Mutating a nanobody against an archaeal PUA domain protein

The target was a PUA domain-containing protein from a Nitrososphaeria archaeon: MAKTELLDIVRMVADYQFGNNVGPRMFPEDTVIEVSKKTGRPRYILLYGRLLATLRSSDGMLALTIDGGERLAEIIEWPRFRVVVHDACLDKVLKMKIVRVDWIKEVDRLLHPNEEVLVCTSDKRLIGVGKTQVSGQTILSSKRGTAVKVRDLKEEY

The starting nanobody, numbered sequentially along its chain, was: QVQLVESGGGLVQAGGSLRLSCAASGFTISDYNNHWYRQAPGKEREWVAAITLIEDSIHYADSVKGRFTISRDNAKNTVYLQMNSLKPEDTAVYYCNVDKSYTGRSGDEYWGQGTQVTVSS

Predicted starting complex, target first:
């Protein structure tokens, strides 16, 4: 009962945050929701022992891991929730863990500030996850400034 | 050099028990998510159990819940899989795996060589 109820809640959050029917596809029946031992609140969303997302304490929305971002990318249509970085700027993103407006080749125009965003290469490969600082429209109309604060990046091998 | 070495596999009758060990060298095993996987002949590798970096939470595949127990001894730098009530369908090569990233695609993932478990009826 409580397990099924938590799963429904996190699925509804994903549906609200990322679009219709995202929740059940992103978080299948094998999904496990763990509480934080510190707060006693639901916090960690795992699949097969790997963390997909956390529930943010500030707004109750999902913060994605790379694994969570990869699953989301297979579900949602291009370019929803995405920022595409010029290939020449990828090293700067890795070093500075931000994406500046002038480093962006393509962006989801519908992004709002403070949204979860997938950072991608021009060939549609996910390289990171983070949080927008400005809207997608602002990114398109601006020449400078920080567009994304990157939370996690794939490491080069 | 980084290494994971599984041991404890063998031949056992259905209903029996085995304890697998995964000894880590060259790194501290508790700094990583710890997993057991298995691969039966002609099948894809499947996940079995995990101890995660998230408050050391423990997770099992539905097919092994109540029968298998994952544990870790940090002093010995070793992860275990206690397998009870074994069935012929548990026959597989068992691999230990560690990763530090949540993608599993980074260079911070290591695999052991595997240990064979055969459950006869």
């Amino acid at each position: 009962m409580a397990k099924t109820e938590l799963l429904d809640i996190v699925r509804m959050v994903a549906d609200y945050q990322f679009g219709n029917n995202v929740g059940p596809r992103m978080f299948p029946e094998d999904t496990v929701i763990e509480v934080s031992k510190k707060t006693g609140r639901p916090r960690y969303i795992l699949l097969y022992g790997r963390l997909l997302a956390t529930l943010r304490s500030s707004d109750g929305m999902l913060a994605l891991t790379i694994d969570g971002g990869e699953r989301l990318a297979e579900i949602i249509e291009w370019p929803r929730f995405r920022v595409v970085v010029h290939d020449a700027c990828l090293d700067k993103v890795l070093k500075m863990k931000i994406v500046r407006v002038d480093w962006i080749k393509e962006v989801d125009r519908l992004l709002h500030p403070n949204e979860e965003v997938l950072v991608c290469t021009s060939d549609k490969r996910l390289i990171g996850v983070g949080k927008t600082q400005v809207s997608g429209q602002t990114i398109l109309s601006s020449k400078r400034g920080t567009a994304v604060k990157v939370r996690d990046l794939k490491e080069e091998y | 050099q980084v290494q994971l070495v599984e041991s404890g596999g063998g031949l056992v009758q259905a209903g029996g028990s085995l304890r697998l060990s995964c000894a880590a060298s060259g790194f501290t095993i508790s700094d990583y998510n710890n997993h057991w996987y298995r691969q039966a002949p002609g099948k894809e590798r499947e996940w079995v159990a995990a101890i995660t970096l998230i408050e050391d939470s423990i997770h099992y595949a539905d097919s092994v819940k109540g029968r298998f127990t994952i544990s870790r001894d940090n002093a010995k730098n070793t992860v275990y899989l206690q397998m009870n009530s074994l069935k012929p369908e548990d026959t597989a090569v068992y691999y230990c795996n560690v990763d530090k990233s949540y993608t599993g695609r980074s260079g911070d993932e290591y695999w052991g060589q595997g240990t064979q478990v055969t459950v006869s009826s």

All structures and binding effects described here were computed, and none was measured.

1. The CDR3 mutations T103A and R105V were together predicted to impair binding. Neither the starting nanobody nor this design could be placed reliably on the target, so contacts offered no explanation. The start remained the parent sequence.

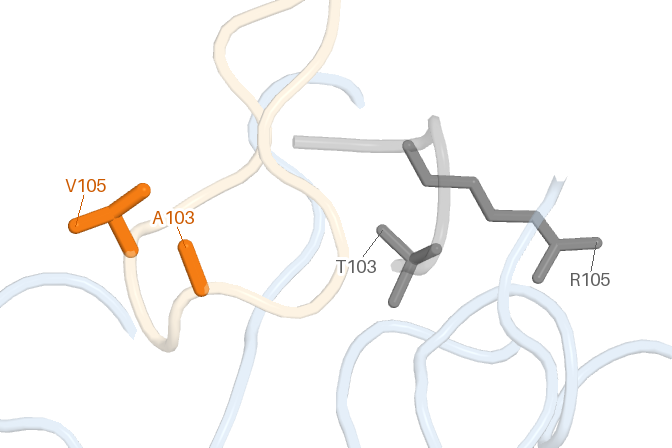
T103A and R105V, with the old binder laid onto the new pose, old side chains gray and new ones orange; no target residue (blue in the close-ups) is near enough to be drawn. The close-ups each come from a single predicted structure, whose polar contacts are dashed; a bond that most other predictions lack is treated as absent in the text.

2. E55L, in CDR2, was predicted to impair binding and was dropped. It exchanged an acid for a hydrophobic side chain, but the binding mode stayed uncertain and the cause could not be traced.

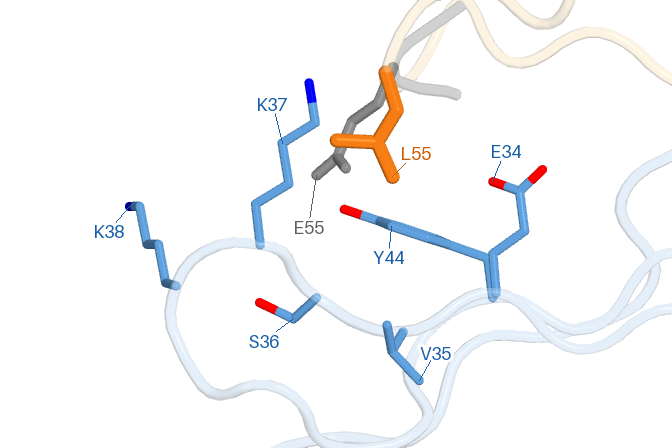
E55L with target residues E34 to K38 and Y44.

3. With I54V in CDR2, predicted binding improved greatly, and this design became the parent sequence. The nanobody now adopted a credible pose, with V54 against the target's strand residues Y44 and L51. Valine is branched and hydrophobic like isoleucine but one carbon smaller, so it may have fitted this patch more easily.

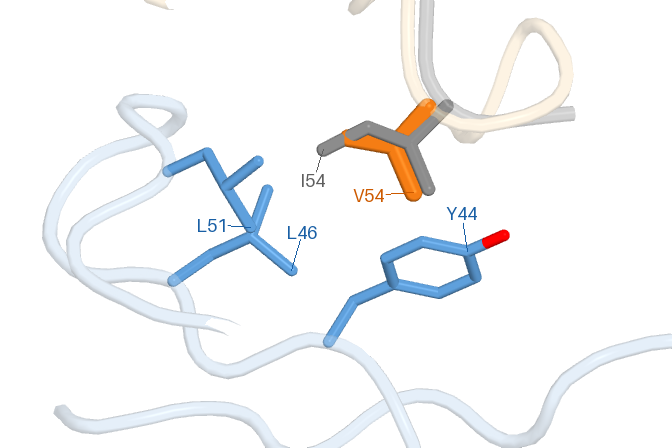
I54V with target residues Y44, L46 and L51.

4. Combining S101R and D108P in CDR3 was predicted to improve binding, and both were carried forward. S101 had hydrogen-bonded to the target's helical D67; arginine formed a salt bridge there, despite approaching the target's positive R50. P108 only grazed target E155, where the aspartate had made no lasting contact. The binder's H35, Y37 and Y102 also gained contacts with R50, while its D99 no longer sat near the like-charged D67. Neither mutation could be credited alone.

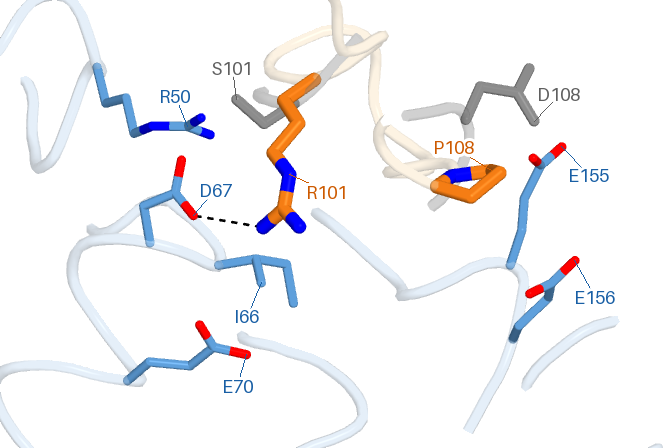
S101R and D108P with target residues including R50, D67 and E155.

5. G104A with G107S, both in CDR3, was predicted to impair binding severely, and the pair was discarded. G104 had made backbone hydrogen bonds to target K97 and L153, whereas alanine merely brushed R151 and D152. The binder's R105 and S106 lost hydrogen bonds too. Position 107 skimmed target E155 either way. Glycine permits backbone shapes that other residues resist, so the loop may have been distorted, though the mutations were not tested separately.

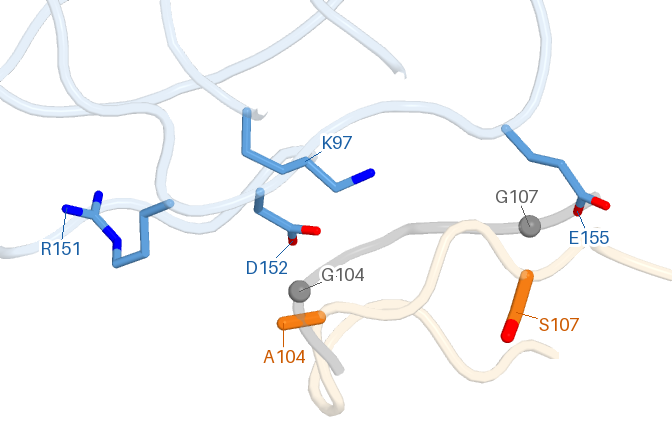
G104A and G107S with target residues K97, R151, D152 and E155.

6. Predicted binding was impaired by R101Y, so arginine stayed. Tyrosine lay against target L51 but gave up the salt bridge to D67, and the neighboring binder residue Y102 lost its hydrogen bond to the L51 backbone. A nonpolar contact apparently could not replace a polar partner for D67.

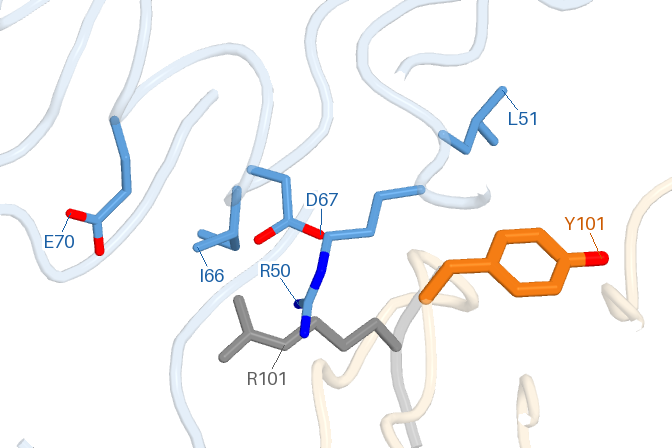
R101Y with target residues including R50, L51 and D67.

7. S106D, in CDR3, was predicted to impair binding sharply and was not kept. Serine had hydrogen-bonded to target D152 and paired its backbone with those of L153 and E155. With aspartate, no dependable pose emerged. Repulsion from the acidic D152 and E155 was a likely cause.

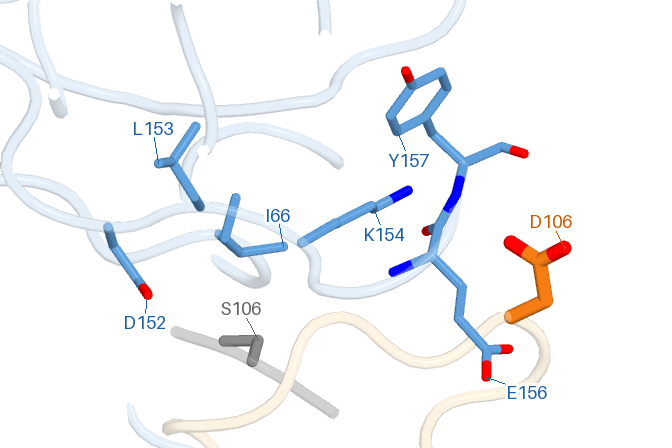
S106D, laid onto the earlier design's pose, with target residues including D152, L153 and K154.

8. E55Q was predicted to improve binding and joined the parent sequence. Glutamate had rested against target K37 and Y44, hydrogen-bonding to Y44 and, through its own backbone, to K37. Glutamine lost the Y44 hydrogen bond but kept the rest, touched S36, and bonded to the backbone of V35 and K37. The binder's S57 also gained a hydrogen bond to target E34. An amide can donate hydrogen bonds to backbone carbonyls, which neither glutamate nor leucine can do with its side chain, and this probably suited the site.

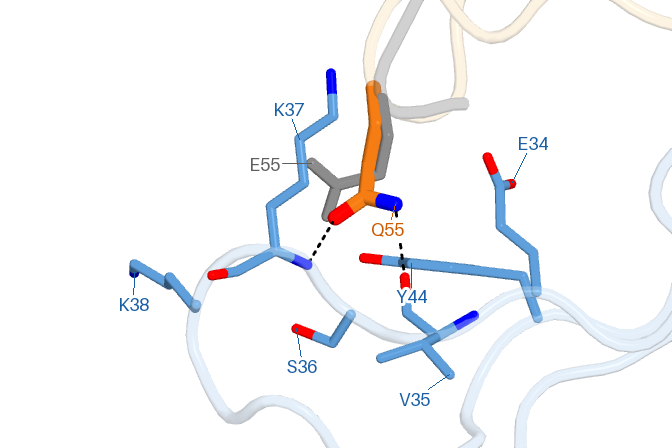
E55Q with target residues E34 to K38 and Y44.

9. The CDR3 mutation R105A was predicted to impair binding and was set aside. Arginine had reached the backbone of target L94, leaned on E155 and bonded through its own backbone to D152. Alanine held no persistent contact, and the binder's G104 and S106 lost hydrogen bonds to L153 and D152. The long side chain seemed to anchor this stretch of the loop.

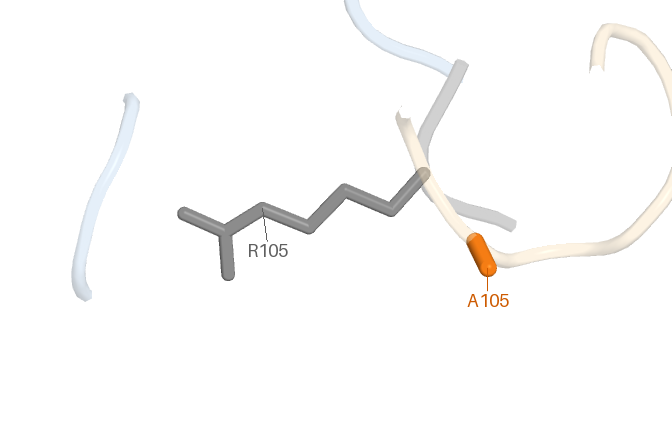
R105A, with the old binder laid onto the new pose and no target residue near enough to be drawn.

10. R101H left predicted binding essentially unchanged, and the parent sequence was retained. Histidine replaced the salt bridge to target D67 with a hydrogen bond and avoided the like-charge approach to R50. These effects may have balanced, suggesting that a full positive charge was not essential here.

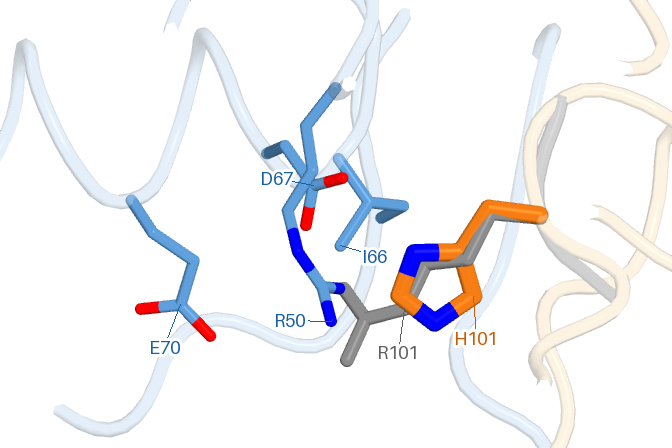
R101H with target residues including R50 and D67.

11. S106T made no appreciable difference to predicted binding, so serine stayed. Threonine lost the hydrogen bonds to target D152 but still bonded to the backbone of L153 and E155, and added contact with I66 and K154. The site appeared to accept either small, neutral hydroxyl residue, in contrast to aspartate.

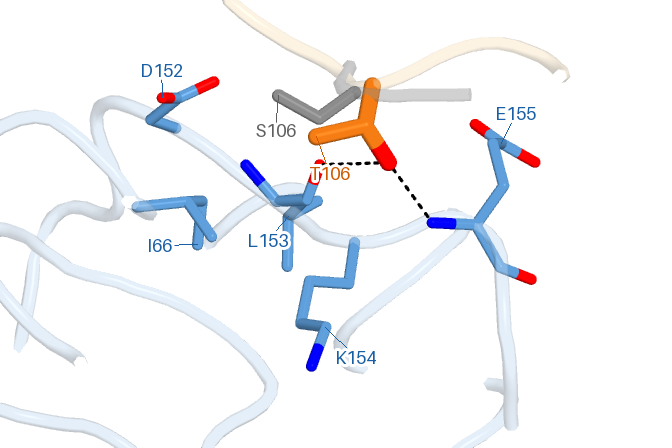
S106T with target residues I66 and D152 to E155.

12. For H35Q, in CDR1, the prediction was greatly impaired binding, and histidine was kept. Its ring had rested against target G49 and R50, whereas glutamine made no stable contact. Hydrogen bonds from binder Y37 to target R50 and from binder G104 to target L153 also disappeared. The flat ring may have helped seat the nanobody as a whole.

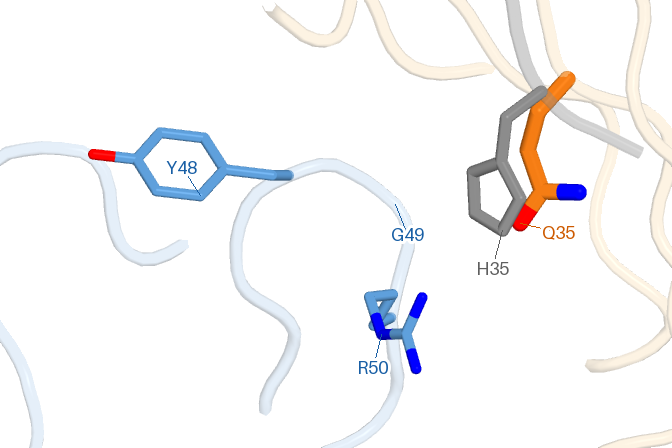
H35Q with target residues Y48, G49 and R50.

13. Q55G was predicted to impair binding heavily and was rejected. It removed the side chain that had fitted against target S36, K37 and Y44 and bonded to the target backbone, and the pose became uncertain. Both the lost contacts and a more flexible CDR2 could have contributed.

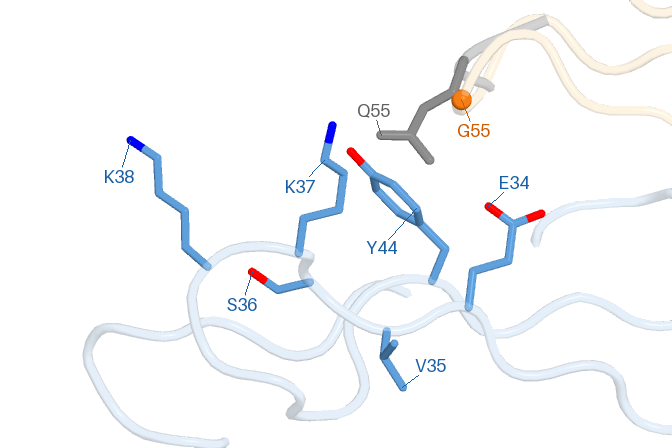
Q55G with target residues E34 to K38 and Y44.

14. Pairing T52V in CDR2 with R105A was predicted to impair binding, and neither was adopted. Valine kept threonine's contact with target G49 and added L46, but binder V54 lost touch with target L51. A105 only skimmed target D152, and binder G104 lost its bonds to target K97 and L153. R105A had been unfavorable alone, so the effect of T52V remained unclear.

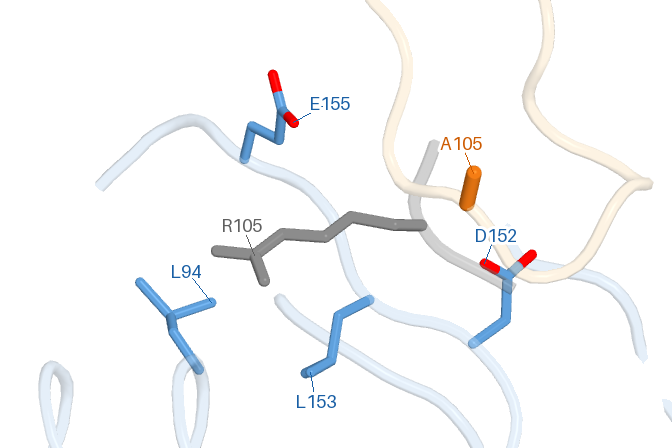
R105A with target residues L94, D152, L153 and E155.

15. H59F in CDR2, together with S106D, was predicted to impair binding drastically, leaving the parent sequence unchanged. H59 had lain against target V32 and L46, and S106 had bonded to D152, L153 and E155, but this design could not be positioned with confidence. S106D alone had done the same to an earlier parent sequence, so little could be inferred about phenylalanine.

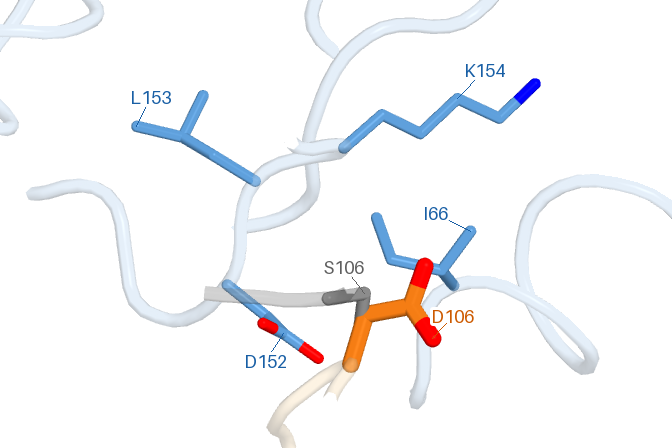
S106D with target residues I66, D152, L153 and K154.

The best overall was design 8, carrying I54V, E55Q, S101R and D108P. It had a confidently modelled interface and was predicted to bind far better than the start: QVQLVESGGGLVQAGGSLRLSCAASGFTISDYNNHWYRQAPGKEREWVAAITLVQDSIHYADSVKGRFTISRDNAKNTVYLQMNSLKPEDTAVYYCNVDKRYTGRSGPEYWGQGTQVTVSS

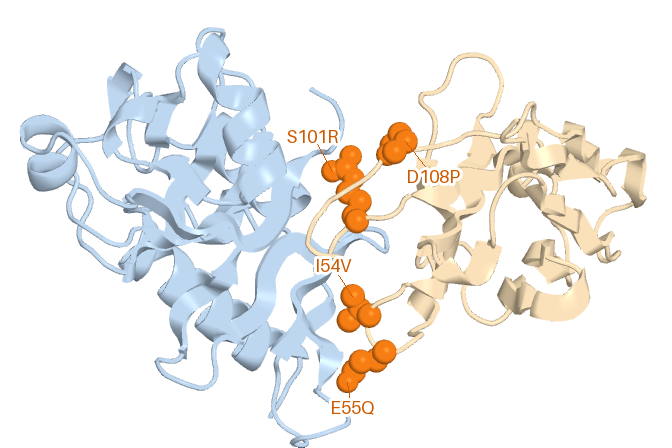
The final complex, with the target pale blue, the binder pale orange and side chains that differ from the start as orange spheres.

In CDR2, the predictions favored a compact hydrophobic valine at binder position 54, against target Y44 and L51, and a glutamine at 55 to bond with the target backbone at V35 and K37. Near target G49 and R50 they favored the ring of binder H35, while the binder's Y37 hydrogen-bonded to R50 and its D99 and E109 formed salt bridges with it.

In CDR3, they favored arginine or histidine at 101 as a polar partner for target D67, which binder Y102 also engaged. The target's D152 to E155 stretch was best met by arginine at 105 and serine or threonine at 106, with the glycines at 104 and 107 left in place. The predictions argued against an acid at 106, tyrosine at 101, glutamine at 35, and cutting back the side chains at 55 or 105.